# A nanobody against ribosomal protein bL21

Target, bacterial large ribosomal subunit protein bL21: MYAVLKTGGKQYKVAEGDVIQVEKVEGNVGDTVTLDQVLLVGADEDIQVGSPLVSGSAVTAEIVEQFKDKKILVFKKRRRKNYRRKNGHRQMVTRLKITGISK

Starting nanobody, numbered sequentially along the chain: EVQLVESGGGLVQPGGSLRLSCAASGRFSSDHIMAWYRQAPGKGRELVAGIIIFGIPLYADSVKGRFTISRDNAKNTLYLQMNSLRPEDTAVYYCAAASEDIGLGEVYTESGWDYWGQGTLVTVSS

Computed backbone of the complex, before any changes:
Amino acid sequence: MYAVLKTGGKQYKVAEGDVIQVEKVEGNVGDTVTLDQVLLVGADEDIQVGSPLVSGSAVTAEIVEQFKDKKILVFKKRRRKNYRRKNGHRQMVTRLKITGISK
Amino acid sequence: EVQLVESGGGLVQPGGSLRLSCAASGRFSSDHIMAWYRQAPGKGRELVAGIIIFGIPLYADSVKGRFTISRDNAKNTLYLQMNSLRPEDTAVYYCAAASEDIGLGEVYTESGWDYWGQGTLVTVSS
Repeated sequence: MYAVLKTGGKQYKVAEGDVIQVEKVEGNVGDTVTLDQVLLVGADEDIQVGSPLVSGSAVTAEIVEQFKDKKILVFKKRRRKNYRRKNGHRQMVTRLKITGISK
Repeated sequence: EVQLVESGGGLVQPGGSLRLSCAASGRFSSDHIMAWYRQAPGKGRELVAGIIIFGIPLYADSVKGRFTISRDNAKNTLYLQMNSLRPEDTAVYYCAAASEDIGLGEVYTESGWDYWGQGTLVTVSS
């Protein structure tokens, strides 16, 4: 059984036991959270697609880490001048372990 | 611009098999989702099968177990293997494509897809 969920503006395909990194979710390490936007639930050949959400479905997860993501380095094309800049932008992220997918 | 060209249609007896192909060209990438629709005479277009976000295959109930959708990203080609064909499978089959960010509910509606092929006719008749 797997689900497609949406959190932080991104979509994730998850199964129980998976570890994903998402935009910050409030809570402490060890807390259980319920992910509130389930777009699809699949079990082998049976697929239920939401319109827009799958009614009655829930994904539970445990917070395993709260941290800042790595900086993103962007190099600009040189023109007339030597031009170097580092565009570091850290995002607060949450590492979640998927503990259950229910209908 | 994306262009889609279907092939593989034809006349087949009930219980027979056909394999449809849809070649994609232009500004097309593996990030596009793709599907097969069909239109029987006097009816609207309906989804037959799709490969949506994360490579998840979807099938209409009427074809589940008989049709298999697959995709070769190296060739930008979508396939539909049609087995155990029935007279009610007679239709023009269309290939469709859209960006990956199409809403999942919209995969079942004709208006959710950005690009369409010209269609290939499948006739199942004894």

Every structure and every effect on binding described here was computed, and none was measured.

## CDR2 and its CDR3 neighbours

The first mutant, I53N+L58W, changed two CDR2 residues of the binder: Ile53, which lay against target Gln11, and Leu58, which rested on target Ile47 and Val49. It was predicted to be strongly deleterious, so the starting design remained the incumbent, the best design so far. No reliable binding pose emerged. Asparagine may have offered too little nonpolar surface, or tryptophan too much bulk.

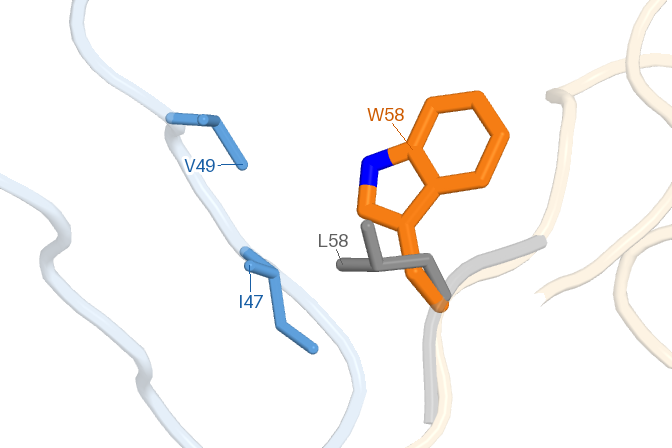
L58W is laid onto the earlier design's pose beside target Ile47 and Val49, with the old side chain gray, the new one orange and target residues blue. Only one of the repeated predictions is pictured each time, with dashes for its possible hydrogen bonds; the text goes by what most predictions agree on, which may be fewer bonds.

I56R+L58N replaced Leu58 together with Ile56, which sat against target Tyr2 and Leu40. The pair was predicted to be severely deleterious, and the nanobody could not be placed with confidence. Charged and polar groups probably suited this largely hydrophobic surface poorly, since burying them costs their interactions with water.

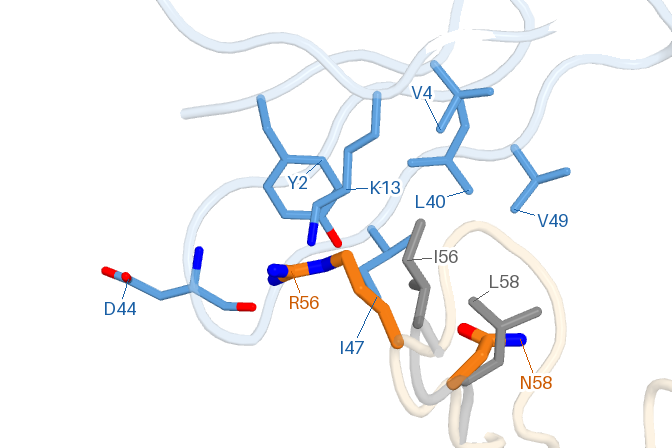
I56R+L58N is laid onto the earlier design's pose, near target Tyr2, Leu40, Ile47 and Val49.

In F54W+L104N, the edits fell on Phe54, which spanned target Val4, Gln11, Tyr12 and Lys13, and on Leu104 of CDR3, which met target Leu39 and Leu40. The prediction was again strongly deleterious, with no dependable pose. The larger ring may not have fitted, or asparagine may have been a poor partner for two leucines.

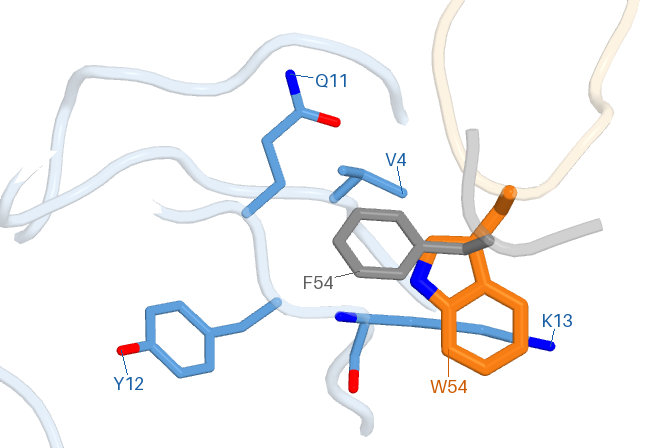
F54W is shown with target Val4, Gln11, Tyr12 and Lys13.

G105A+Y108F altered Gly105, which grazed target Val49 and Gly50, and Tyr108, which leaned on Val49. This mutant was predicted to be neutral and was not kept. Ala105 made no stable contact, while Phe108 still met Val49, suggesting that the tyrosine hydroxyl was dispensable.

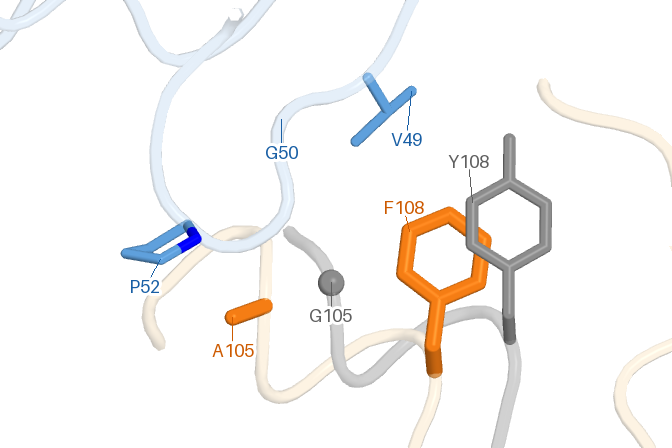
G105A+Y108F is shown with target Val49, Gly50 and Pro52.

P57F+L58W put aromatic rings in place of Pro57, which only brushed target Ile47, and Leu58, the partner of Ile47 and Val49. A large deleterious effect was predicted, and the pose was uncertain. Both mutants containing Trp58 had now fared badly, which hinted at limited room there, although neither tested that edit alone.

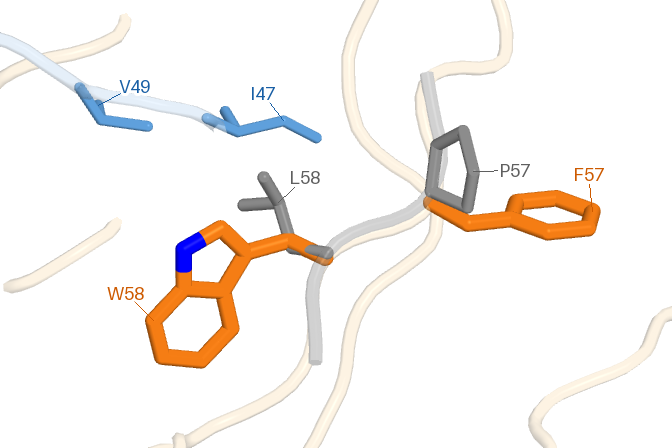
P57F+L58W is shown with target Ile47 and Val49.

F54Q changed only the ring lying across target Val4, Gln11, Tyr12 and Lys13. That single edit was predicted to be strongly deleterious, leaving no trustworthy pose. Glutamine might seem a reasonable match for these partly polar neighbours, but their side chains also present carbon surfaces, which a broad, flat phenyl ring probably covered better than a flexible amide.

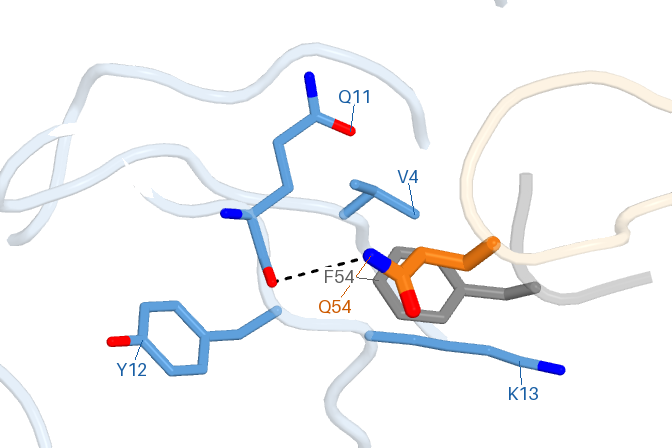
F54Q is shown with target Val4, Gln11, Tyr12 and Lys13.

## Along CDR3

Y108T+T109P replaced Tyr108, the ring on target Val49, and Thr109, which had no lasting contact with the target. The mutant was predicted to be deleterious. Neither new residue held a contact. Threonine was probably too short to reach Val49, though proline could also have distorted the loop.

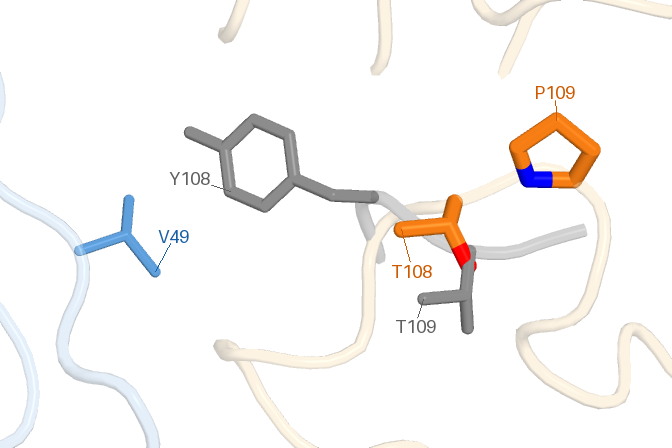
Y108T+T109P is shown with target Val49.

I33L+L104P combined an edit at Ile33, a CDR1 residue without a stable target contact, with one at Leu104, which lay on target Leu39 and Leu40. Predicted to be beneficial, it became the incumbent. Leu33 likewise made no stable contact, and Pro104 kept both leucine partners. Proline may have stiffened the loop while still supplying a nonpolar surface, but this mutant alone could not divide the credit.

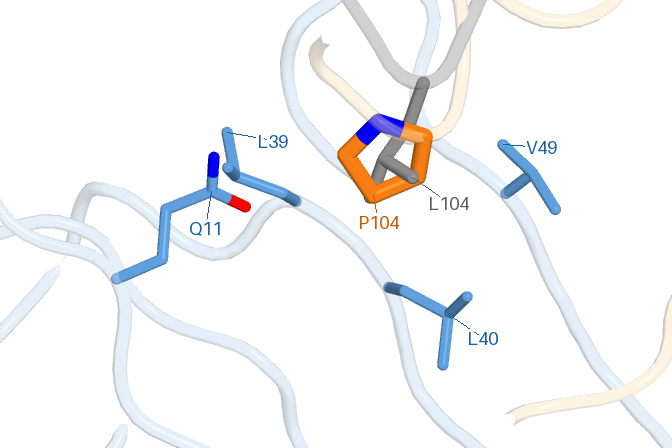
L104P is shown with target Gln11, Leu39, Leu40 and Val49.

S111G removed the side chain of Ser111, which had no regular partner on the target. The edit was predicted to be neutral, and serine stayed. Gly111 found no partner either, consistent with a position that contributed little to the interface.

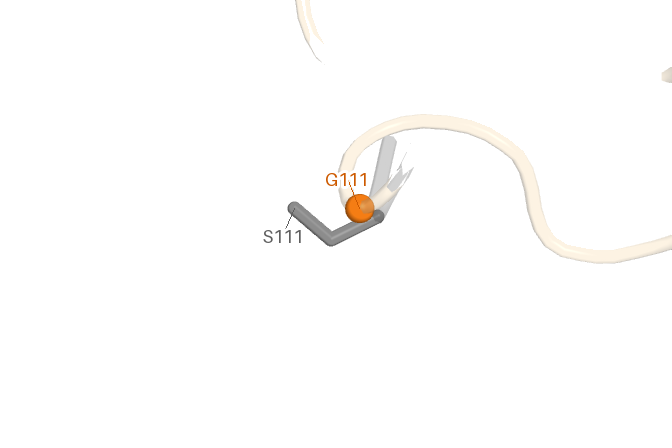
S111G is shown with no target residue close enough to be drawn.

## Around target Leu40 and the Gly50 loop

I56E placed an acid where binder Ile56 met target Tyr2 and Leu40. It was predicted to be strongly deleterious, and no convincing pose was found. The likely cost was burying a charge against nonpolar side chains, perhaps compounded by nearby target Asp44 and Glu45. The earlier mutant containing Arg56 had also fared badly, which fitted a need for hydrophobic character more than for the opposite charge.

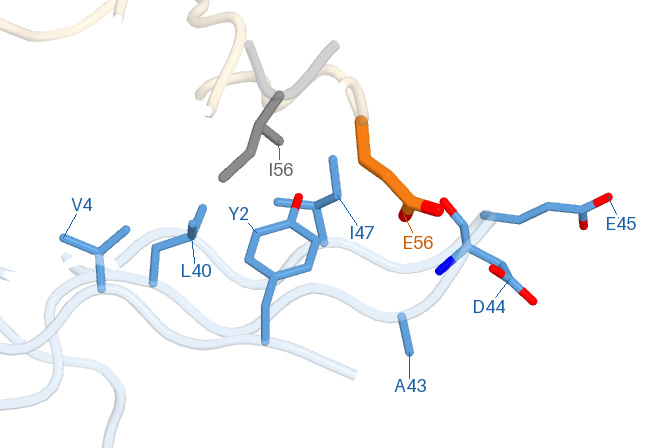
I56E is shown with target residues including Tyr2, Leu40, Asp44 and Glu45.

G105P introduced a second consecutive proline, replacing the glycine that skimmed target Val49 and Gly50. The predicted effect was deleterious, even though Pro105 gained a contact with target Pro52. The contacts did not explain the loss; proline may have forced an unfavourable backbone shape.

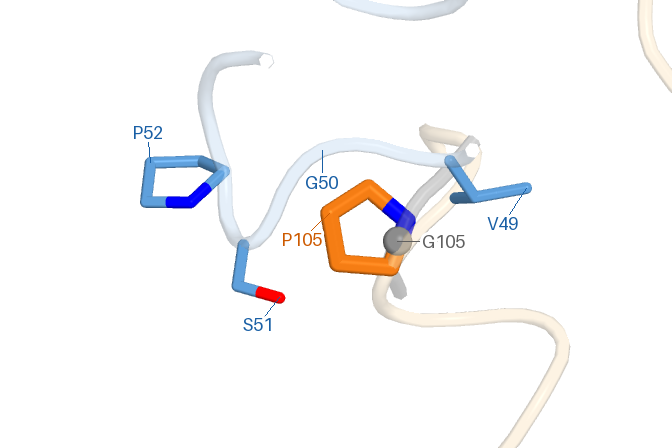
G105P is shown with target Val49, Gly50, Ser51 and Pro52.

I56G+G105Q stripped away the side chain that met target Tyr2 and Leu40 and added a long polar one at the lightly engaged Gly105. This combination was predicted to be severely deleterious and gave no reliable pose. Loss of the isoleucine's packing would fit the other results at position 56, but glutamine may have contributed.

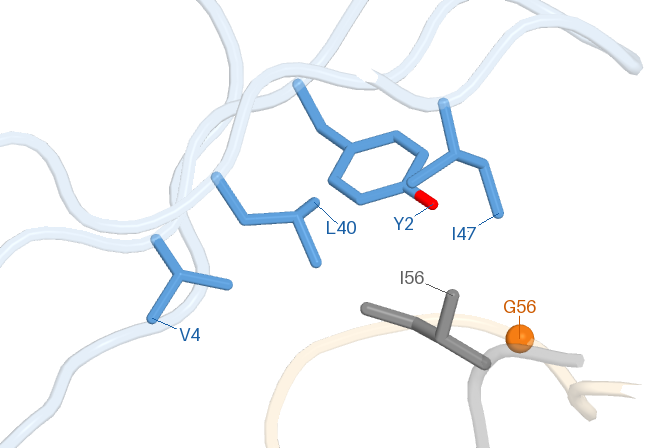
I56G is shown with target Tyr2, Val4, Leu40 and Ile47.

G103S+G105S changed the glycines on either side of binder Pro104. Gly103 had only glancing contact with target Gln11, as Gly105 did with Val49 and Gly50. The mutant was predicted to be beneficial and took over as incumbent, with I33L+L104P retained. Ser103 lightly touched target Gln11 and Leu39, and Ser105 settled against Pro52. Serines may have added surface and reduced flexibility without the strict geometry of proline. Because Pro105 had also reached Pro52, that contact alone did not guarantee a gain.

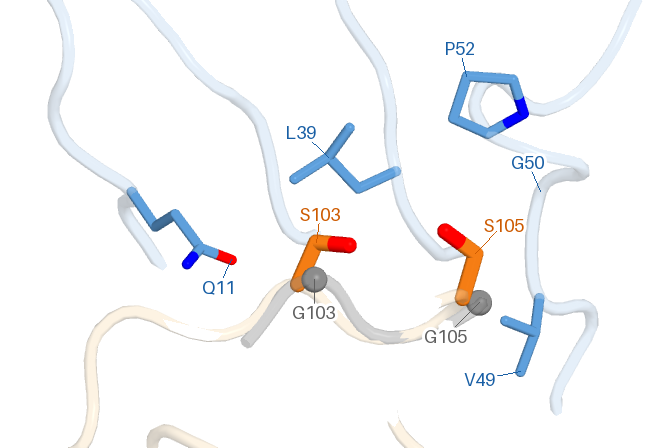
G103S+G105S is shown with target Gln11, Leu39, Val49, Gly50 and Pro52.

## Beside target Ile47 and Val49

P57K exchanged the CDR2 proline that brushed target Ile47 for a lysine. A beneficial effect was predicted, and the edit joined the incumbent. Lys57 had the same faint contact, so the contacts offered no explanation. A freer backbone or longer-range attraction to the target's acidic residues were possibilities.

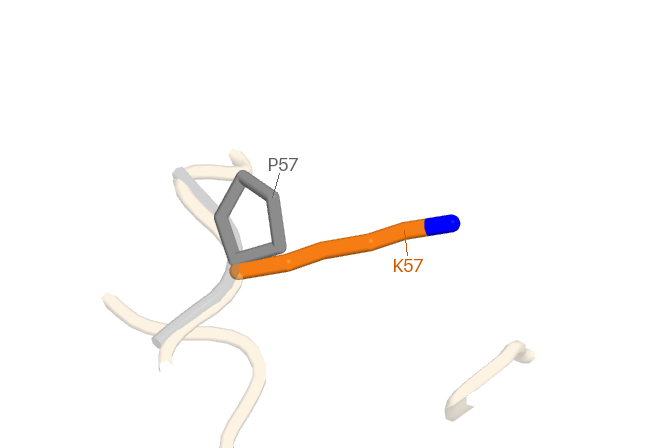
P57K is shown with no target residue near enough to be drawn.

Y108H gave the binder a smaller, more polar ring where Tyr108 lay on target Val49. It was predicted to be deleterious. His108 did not maintain the contact, just as Thr108 had not, whereas Phe108 had. Together these mutants suggested that Val49 was best covered by a large, mostly nonpolar ring.

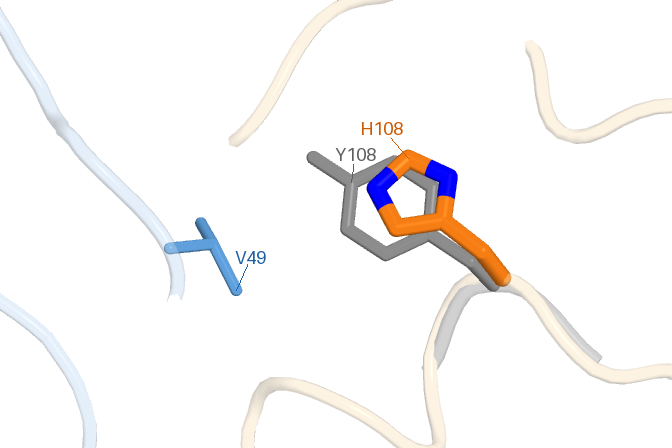
Y108H is shown with target Val49.

## Between target Gln11 and Leu40

P104L restored the original leucine in place of the proline on target Leu39 and Leu40. The reversion was predicted to be strongly deleterious. Leu104 kept both partners and even reached target Val4, so touching more of the target did not make a better design. This isolated the value of Pro104 in the current loop, where its rigidity probably helped hold a suitable shape.

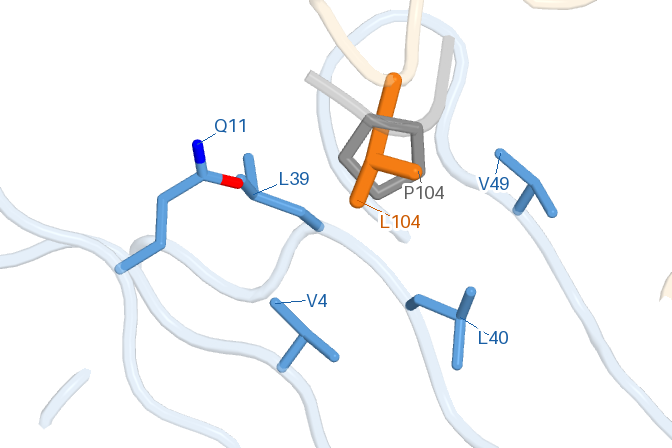
P104L is shown with target Val4, Gln11, Leu39, Leu40 and Val49.

I52L+F54L made two hydrophobic swaps, at Ile52, which grazed target Leu40, and at Phe54, which covered Val4 and Gln11 through Lys13. The result was predicted to be strongly deleterious, with no well-defined pose. Read alongside F54Q, it suggested that position 54 needed the shape of phenylalanine as well as its hydrophobicity, though an effect of Leu52 could not be excluded.

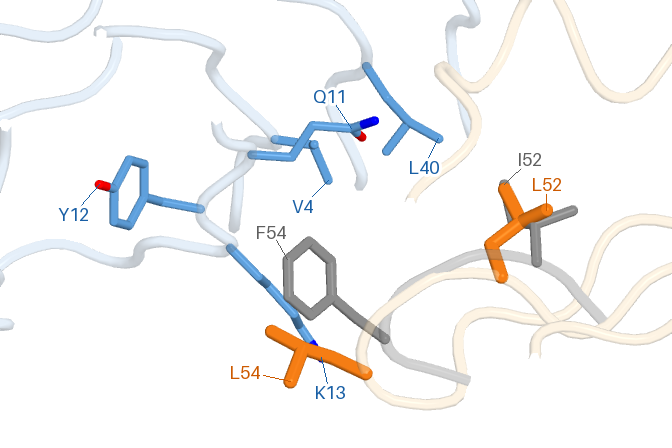
I52L+F54L is shown with target Val4, Gln11, Tyr12, Lys13 and Leu40.

I102L+P104L altered Ile102, whose backbone formed a hydrogen bond to target Gln11, and Pro104, on Leu39 and Leu40. This mutant too was predicted to be strongly deleterious. Leu102 lost the bond, while Leu104 again met target Val4, Leu39 and Leu40. Losing a backbone bond through side-chain edits suggested that the loop had shifted. P104L had been very costly alone, so the share due to I102L was unclear.

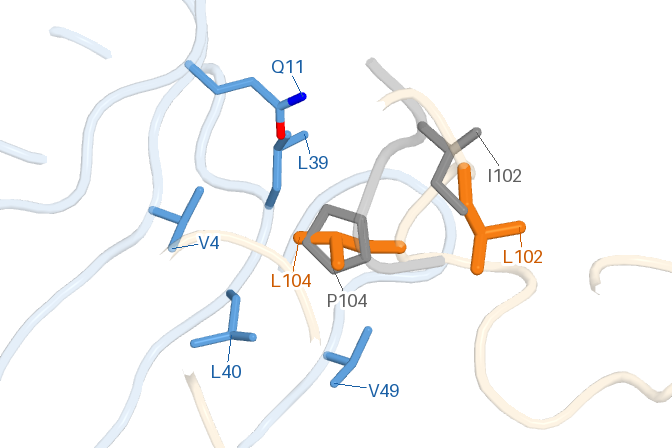
I102L+P104L is shown with target Val4, Gln11, Leu39, Leu40 and Val49.

## The whole interface

The best design carried I33L+P57K+G103S+L104P+G105S. Together these edits were predicted to be strongly beneficial relative to the start, and the interface was modelled with confidence.

Its sequence was: EVQLVESGGGLVQPGGSLRLSCAASGRFSSDHLMAWYRQAPGKGRELVAGIIIFGIKLYADSVKGRFTISRDNAKNTLYLQMNSLRPEDTAVYYCAAASEDISPSEVYTESGWDYWGQGTLVTVSS

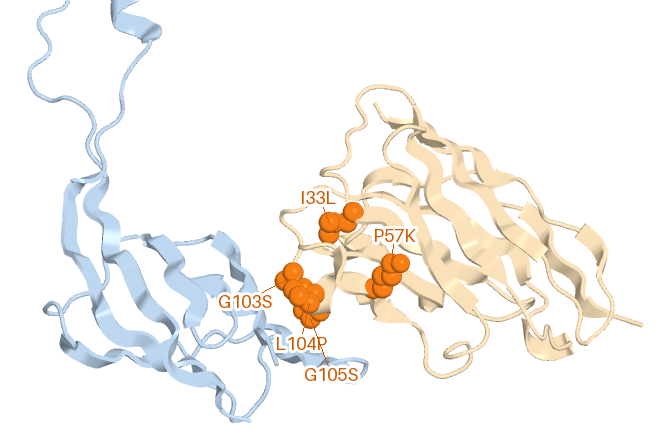
The final complex is shown with the target pale blue, the binder pale orange and the side chains that differ from the start as orange spheres.

The predictions favoured a binder that covered the target's strands with well-fitted nonpolar side chains. In CDR2, that meant Phe54 across target Val4 and Gln11 through Lys13, Ile56 on Tyr2 and Leu40, and, on evidence from paired edits only, Ile53 on Gln11 and Leu58 on Ile47 and Val49. Lysine was preferred to proline at the peripheral position 57.

In CDR3, they favoured Pro104 on target Leu39 and Leu40, flanked by serines, with Ser105 against target Pro52 and the Ile102 backbone bonded to Gln11. Position 108 was best served by tyrosine or phenylalanine over target Val49. The mutants to avoid were those that put polar or charged groups into the main CDR2 contacts, markedly resized those residues, shrank the ring at 108, returned leucine to 104 or added a proline at 105.